A lone tyrosine stood among the arginines, glutamines, lysines and small nonpolar residues of a mostly helical site on the target, a sulfhydryl oxidase from Bilateria. The binder was an 84-residue minibinder. None of the candidates was made or tested, and every structure and binding effect described here is a prediction.

Target sequence: MSASASASPGAAETNKHPKRPCRSCTDFKTWSQSQGVKYNKKQDSTKKGTAPRREDCPVDTNELGHSTWSLLHTIAAHYPAVPTRSRQRELQQFIYLFSELYPCENCAESFRKQLKRNAPDVTSGYSFSQWLCRMHNEVNCKLGKPVFDCTKVDERWKDGWKDGSCD

Starting binder: GLSEEQKEMMLEIAQIITDELEAEEEEDEEEAEEKANLMKMIKKIKRLLEEDGDPDEIYIELQQLVFASGNKEALEEFKKLEKV

Here is the predicted structure of the unmutated complex.
Amino acid sequence: MSASASASPGAAETNKHPKRPCRSCTDFKTWSQSQGVKYNKKQDSTKKGTAPRREDCPVDTNELGHSTWSLLHTIAAHYPAVPTRSRQRELQQFIYLFSELYPCENCAESFRKQLKRNAPDVTSGYSFSQWLCRMHNEVNCKLGKPVFDCTKVDERWKDGWKDGSCD
Amino acid sequence: GLSEEQKEMMLEIAQIITDELEAEEEEDEEEAEEKANLMKMIKKIKRLLEEDGDPDEIYIELQQLVFASGNKEALEEFKKLEKV
């Protein structure tokens, strides 16, 4: 099952048509079953069927990727609008070191290839947030997920939606 | 400004990566785009050095080139530059 690269940077193959109805709903519910992630259908009463799975198990690849994007976008949301040169060097170094350490080798290799084509723009909080959104969208497209509107990154990752639904 | 020693070290680092890129053959358009982008960074670094450009801009661009290239020899030389 493999929730492999679906949640991680680096999936290389993708559908180029971003407009699809209800893709979020399709992406997660029906997709989690793409390879027999078996939970409920399979809540086969395993022999330990009355005991629930522990809450403190290792994350799978999908959960890791989701958490990773959340962390990266939150880092971008808090990156200074006008960063010092020292901060620029630190963030740049972080991105490249992250690409070497990410524990899905196929994902990490694909991400490093993306970085070769599209280096991070660490010169401002705006430019870095936009760069990250585009990188994330490249992965979303390859996984058949909806393309996110990058003009909304501050609402999604920093301030909350303007209609107050995050309040 | 950068010292002449620092400029020479930066050019050597860029040359290590240039030599690797010129020895490689691209397998597809994606690899060609990757090489073109790295060569663009190299040209920018060389231009900035020749023009006595902003040392911080040159350092950041060189750091990006070294990391993006994945060239371990260039990385080791870049670490020596930080001591100078």

That tyrosine, target Tyr96, met Gln64, Phe67 and Ala68 of binder helix 3, which also ran past target Arg85, Arg89 and Gln92. Binder helix 2 presented three glutamates to target Arg117.

## Candidate 1: E30I and E33Q

Together, the helix 2 swaps E30I and E33Q scored below the starting design. Both glutamates had rested against target Arg117, with Glu30 forming a salt bridge. The candidate could not be placed reliably, so lost charge pairing was only a possible cause.

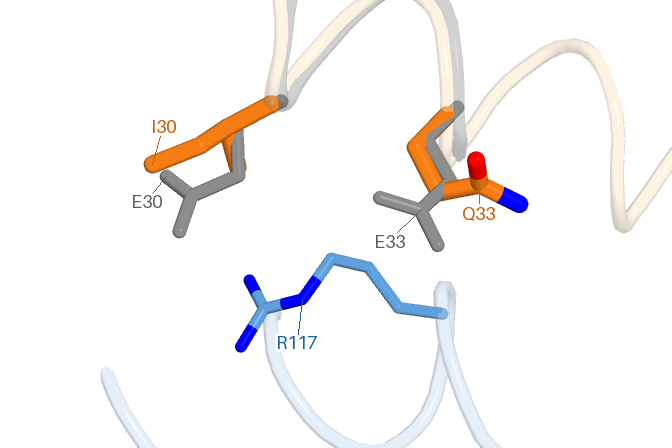
E30I and E33Q near target Arg117, with old side chains gray, new ones orange and target residues blue. Here and below, any dashes link polar atoms that lie close in one sampled model; the description keeps to bonds found in a majority of the models.

## Candidate 2: F67T

F67T, in helix 3, made the design far less likely to bind, by the model. Phe67 had lain against target Gln93 and Tyr96. No dependable pose emerged, but threonine was probably too short to cover that surface. The start remained the running best.

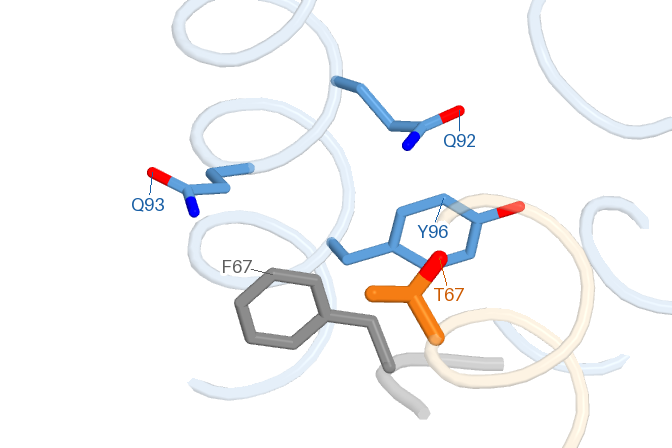
F67T beside target Gln92, Gln93 and Tyr96.

## Candidate 3: E34I

The predicted effect of E34I, in helix 2, was positive, and the swap was kept. Ile34 gave up a salt bridge to target Arg117 but still leaned on target Lys116 and Arg117. Their long hydrocarbon stems may have suited a compact nonpolar partner.

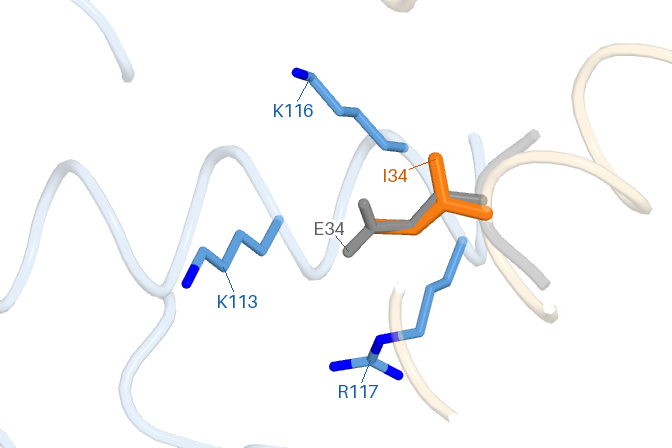
E34I with target Lys113, Lys116 and Arg117.

## Candidate 4: Y59H

With Y59H in helix 3, the candidate scored above the running best and replaced it. Either ring lay against target Arg89. Nearby, binder Gln63 gained a hydrogen bond to that arginine's backbone, while binder Gln64 gained a backbone hydrogen bond with target Gln92 and lost one to target Pro120. The smaller ring perhaps let the helix settle differently.

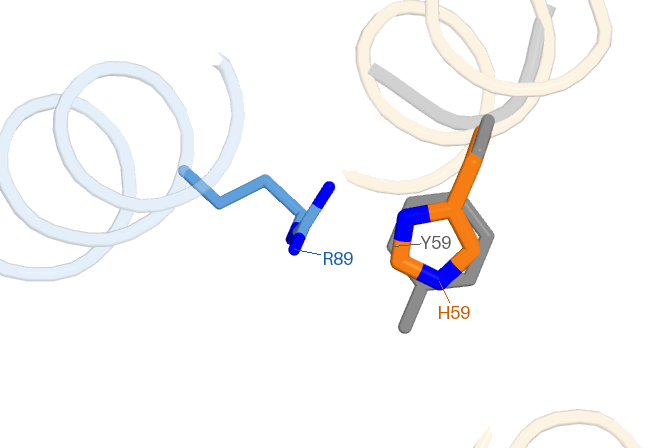
Y59H next to target Arg89.

## Candidate 5: I60L and Q64N

The helix 3 pair I60L and Q64N was more likely to bind, by the model, and both swaps were carried forward. Leu60 kept isoleucine's contacts with target Gln88 and Arg89 and extended its packing to target Gln92 and Val122. The shorter Asn64 traded packing against target Tyr96 and Ala119 for a hydrogen bond to the tyrosine. This comparison alone could not divide the credit.

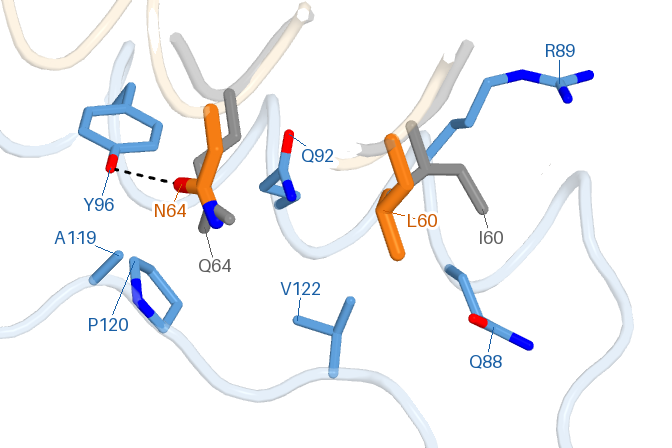
I60L and Q64N among target Gln88, Arg89, Gln92, Tyr96, Ala119 and Val122.

## Candidate 6: N64Q

The reversal N64Q scored about level with the running best, so Asn64 stayed. Glutamine recovered the packing against target Tyr96 and Ala119 and retained the hydrogen bond to the tyrosine. Since either amide served, the previous gain most likely came from binder Leu60.

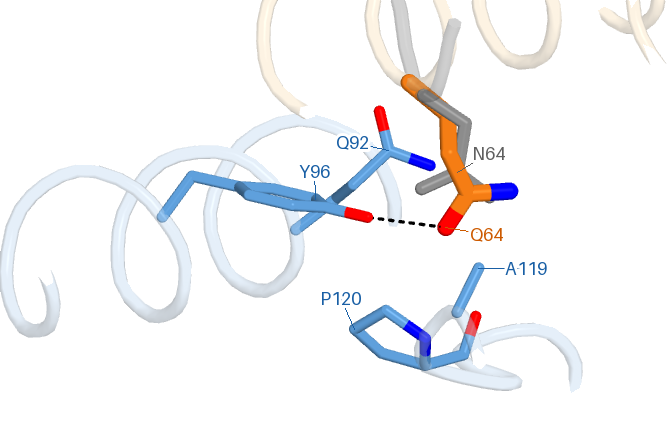
N64Q with target Gln92, Tyr96, Ala119 and Pro120.

## Candidate 7: Q63I

Q63I, in helix 3, had a strongly negative predicted effect and was dropped. Gln63 had hydrogen-bonded to target Gln92 and the backbone of target Arg89. Isoleucine touched both residues, but its side chain cannot form such bonds, which probably left polar groups unsatisfied. Binder Leu60 also lost contact with target Val122.

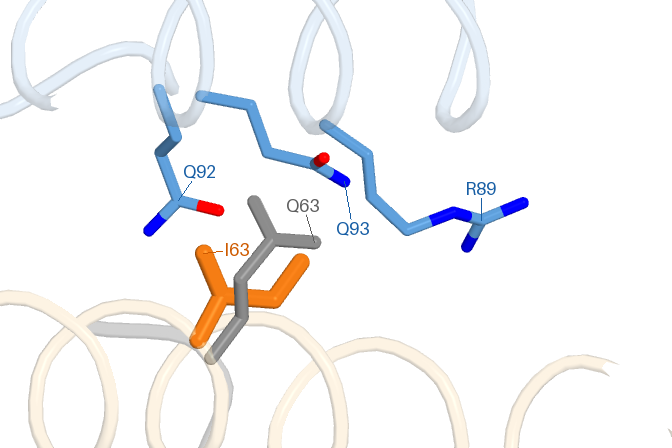
Q63I facing target Arg89, Gln92 and Gln93.

## Candidate 8: D56E

For D56E, early in helix 3, the predicted effect was about neutral, and Asp56 was retained. Both acids lay against target Arg85 and formed a salt bridge with it, so the extra carbon seemed to add little. Binder His59 lost its contact with target Arg89.

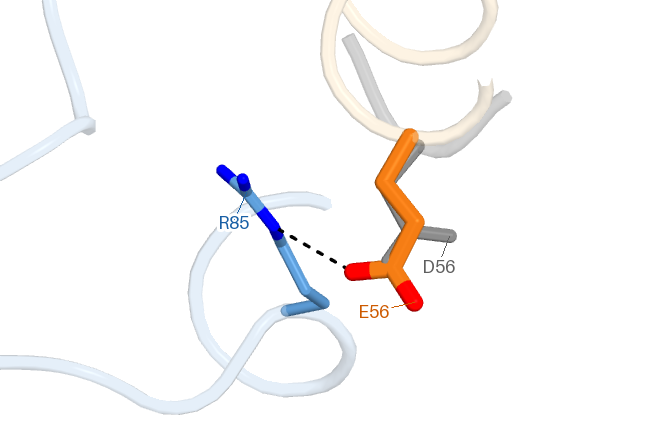
D56E beside target Arg85.

## Candidate 9: F67L

F67L scored above the running best and was adopted. Like phenylalanine, leucine sat against target Gln93 and Tyr96, so an aromatic ring was not required. It may have fitted more comfortably, though the contacts did not explain the gain.

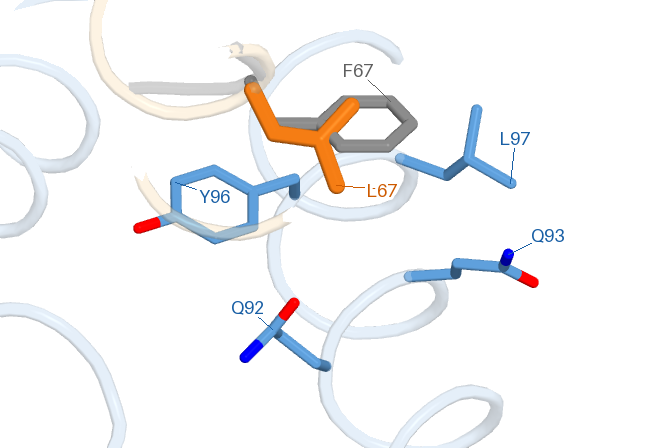
F67L with target Gln92, Gln93, Tyr96 and Leu97.

## Candidate 10: L67A

After L67A, the design scored far below the running best, which kept Leu67. Alanine still touched target Tyr96 but no longer reached target Gln93, and binder Gln63 lost a hydrogen bond to that glutamine. Together with the threonine result, this suggested that position 67 needed substantial nonpolar bulk.

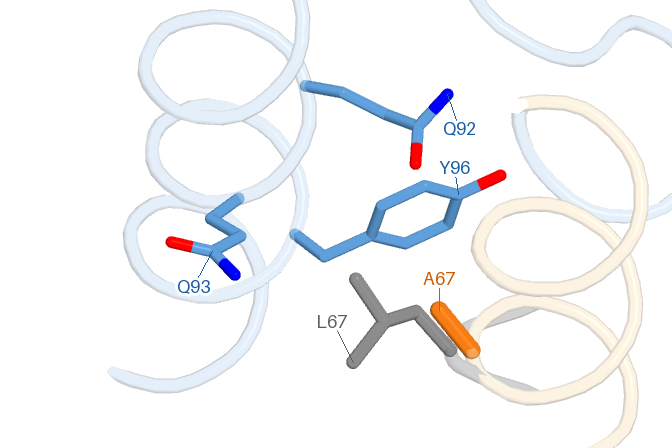
L67A near target Gln92, Gln93 and Tyr96.

## Candidate 11: A68E and S69M

By the model, A68E with S69M, at the end of helix 3, was much less likely to bind, and neither was kept. Ala68 had touched target Tyr96, and Glu68 added a hydrogen bond to it and contact with target Lys116. Ser69 had only grazed that lysine, while Met69 found no lasting partner. Partly burying a charge may have been costly, but neither swap was tried alone.

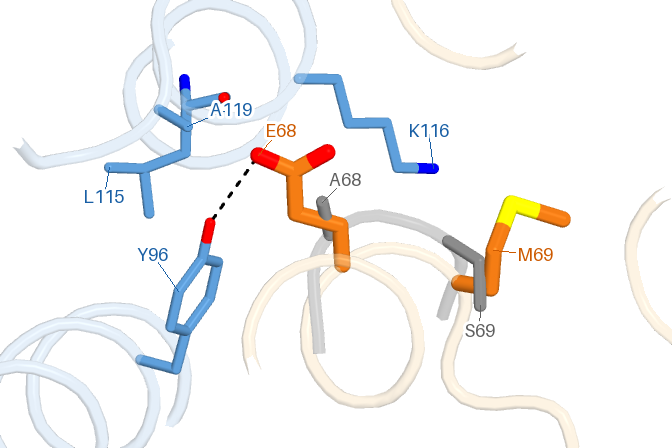
A68E and S69M with target Tyr96, Leu115, Lys116 and Ala119.

## Candidate 12: I34Y

The predicted effect of I34Y was large and negative, leaving Ile34 in place. Isoleucine had nestled against target Lys113, Lys116 and Arg117. With tyrosine, the binder's placement was uncertain. Since both glutamate and isoleucine had been accommodated, the ring was plausibly too bulky.

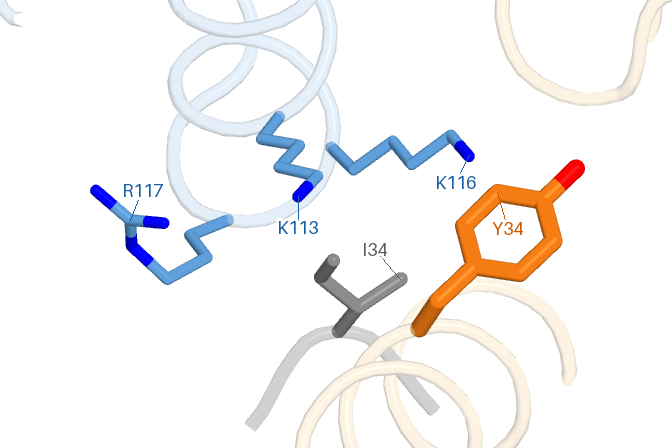
I34Y beside target Lys113, Lys116 and Arg117.

## Candidate 13: D56E and H59M

Combining D56E and H59M gave a positive predicted effect and a new running best. Glu56 stayed against target Arg85 and added a salt bridge to target Arg89, which His59 had touched, while Met59 made no consistent target contact. Elsewhere, binder Met41 met target Ala119, and binder Asn37 and Asn64 gained hydrogen bonds to the target backbone. D56E alone had been neutral in an earlier design, pointing to Met59 or the combination. Removing the ring perhaps freed the arginine to pair with the acid.

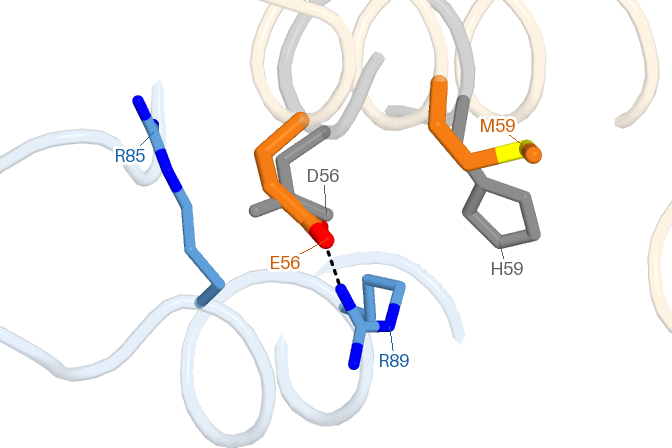
D56E and H59M with target Arg85 and Arg89.

## Candidate 14: Q63D

Q63D left the design about as likely to bind, by the model, and Gln63 stayed. Aspartate lost the hydrogen bonds to target Gln93 and the Arg89 backbone, but kept one to target Gln92 and formed a salt bridge with the arginine. Unlike isoleucine, it offered polar contacts that apparently made up for those lost.

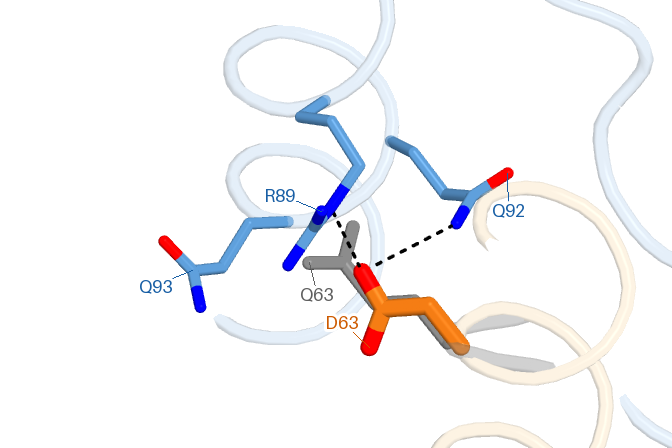
Q63D facing target Arg89, Gln92 and Gln93.

## Candidate 15: A68V and E82D

A68V, paired with E82D in helix 4, scored above the running best, and both were kept. Where alanine had touched target Tyr96, Val68 lay against the nonpolar target residues Leu115 and Ala119. Asp82 formed a salt bridge with target Arg89, whereas Glu82 had lacked a stable partner. Either change, or both, could have supplied the gain.

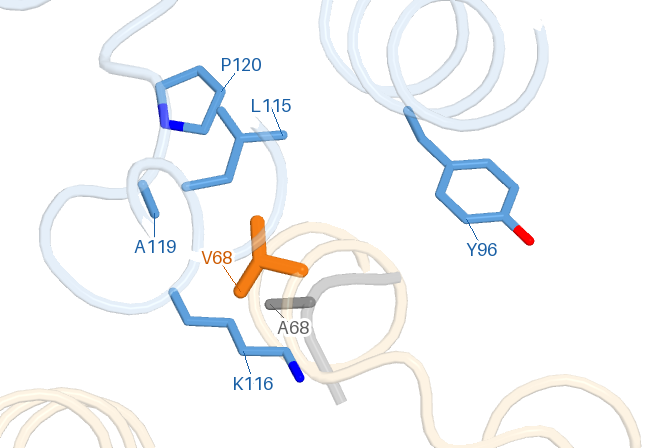
A68V among target Tyr96, Leu115, Lys116, Ala119 and Pro120.

## Candidate 16: E30Y

E30Y scored roughly even with the running best and was not adopted. Glu30 had paired with target Arg117 but sat near the like charge of target Glu13. Tyrosine instead lay along target Lys113 and Arg117, while binder Glu33 took up a salt bridge to the arginine. These exchanges seemed to cancel.

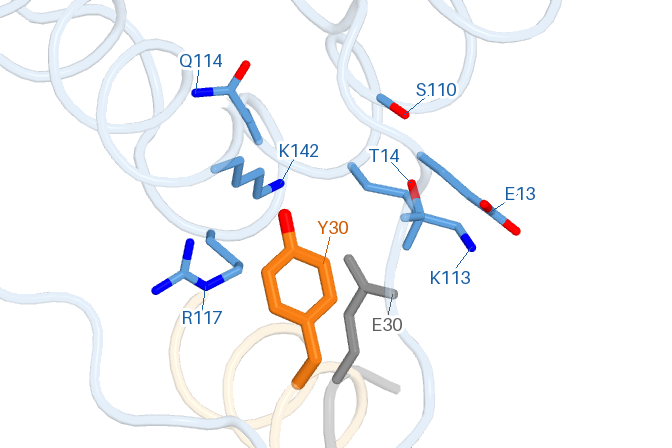
E30Y with nearby target residues, including Glu13, Lys113 and Arg117.

## The resulting design

Candidate 15 was the overall best and, by the model, far more likely to bind than the start, with a confidently predicted interface. It carried E34I, D56E, Y59M, I60L, Q64N, F67L, A68V and E82D.

Final binder: GLSEEQKEMMLEIAQIITDELEAEEEEDEEEAEIKANLMKMIKKIKRLLEEDGDPEEIMLELQNLVLVSGNKEALEEFKKLDKV

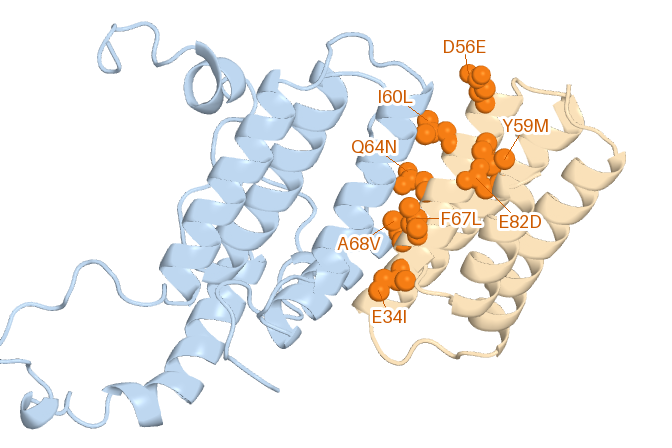
The whole final complex, with the target pale blue, the binder pale orange and side chains that differ from the start as orange spheres.

## What the predictions favored

The predictions favored aliphatic side chains at the binder's main packing positions: isoleucine at 34 against target Lys116 and Arg117, leucine at 60 reaching target Val122, and leucine at 67 across target Gln93 and Tyr96. Valine at 68 fitted this pattern, though it was tried only alongside Asp82.

Between these, binder position 63 did best with a polar group able to bond to target Gln92, and 64 accepted either amide. Around the edge, binder acids at 30, 54, 56 and 82 faced the target's arginines, and 59 did not need a ring.

The changes to avoid were a small residue at 67, a bulky ring at 34 and a nonpolar replacement at 63. On the weaker evidence of paired swaps, the predictions also disfavored removing both acids at 30 and 33, or combining glutamate at 68 with methionine at 69.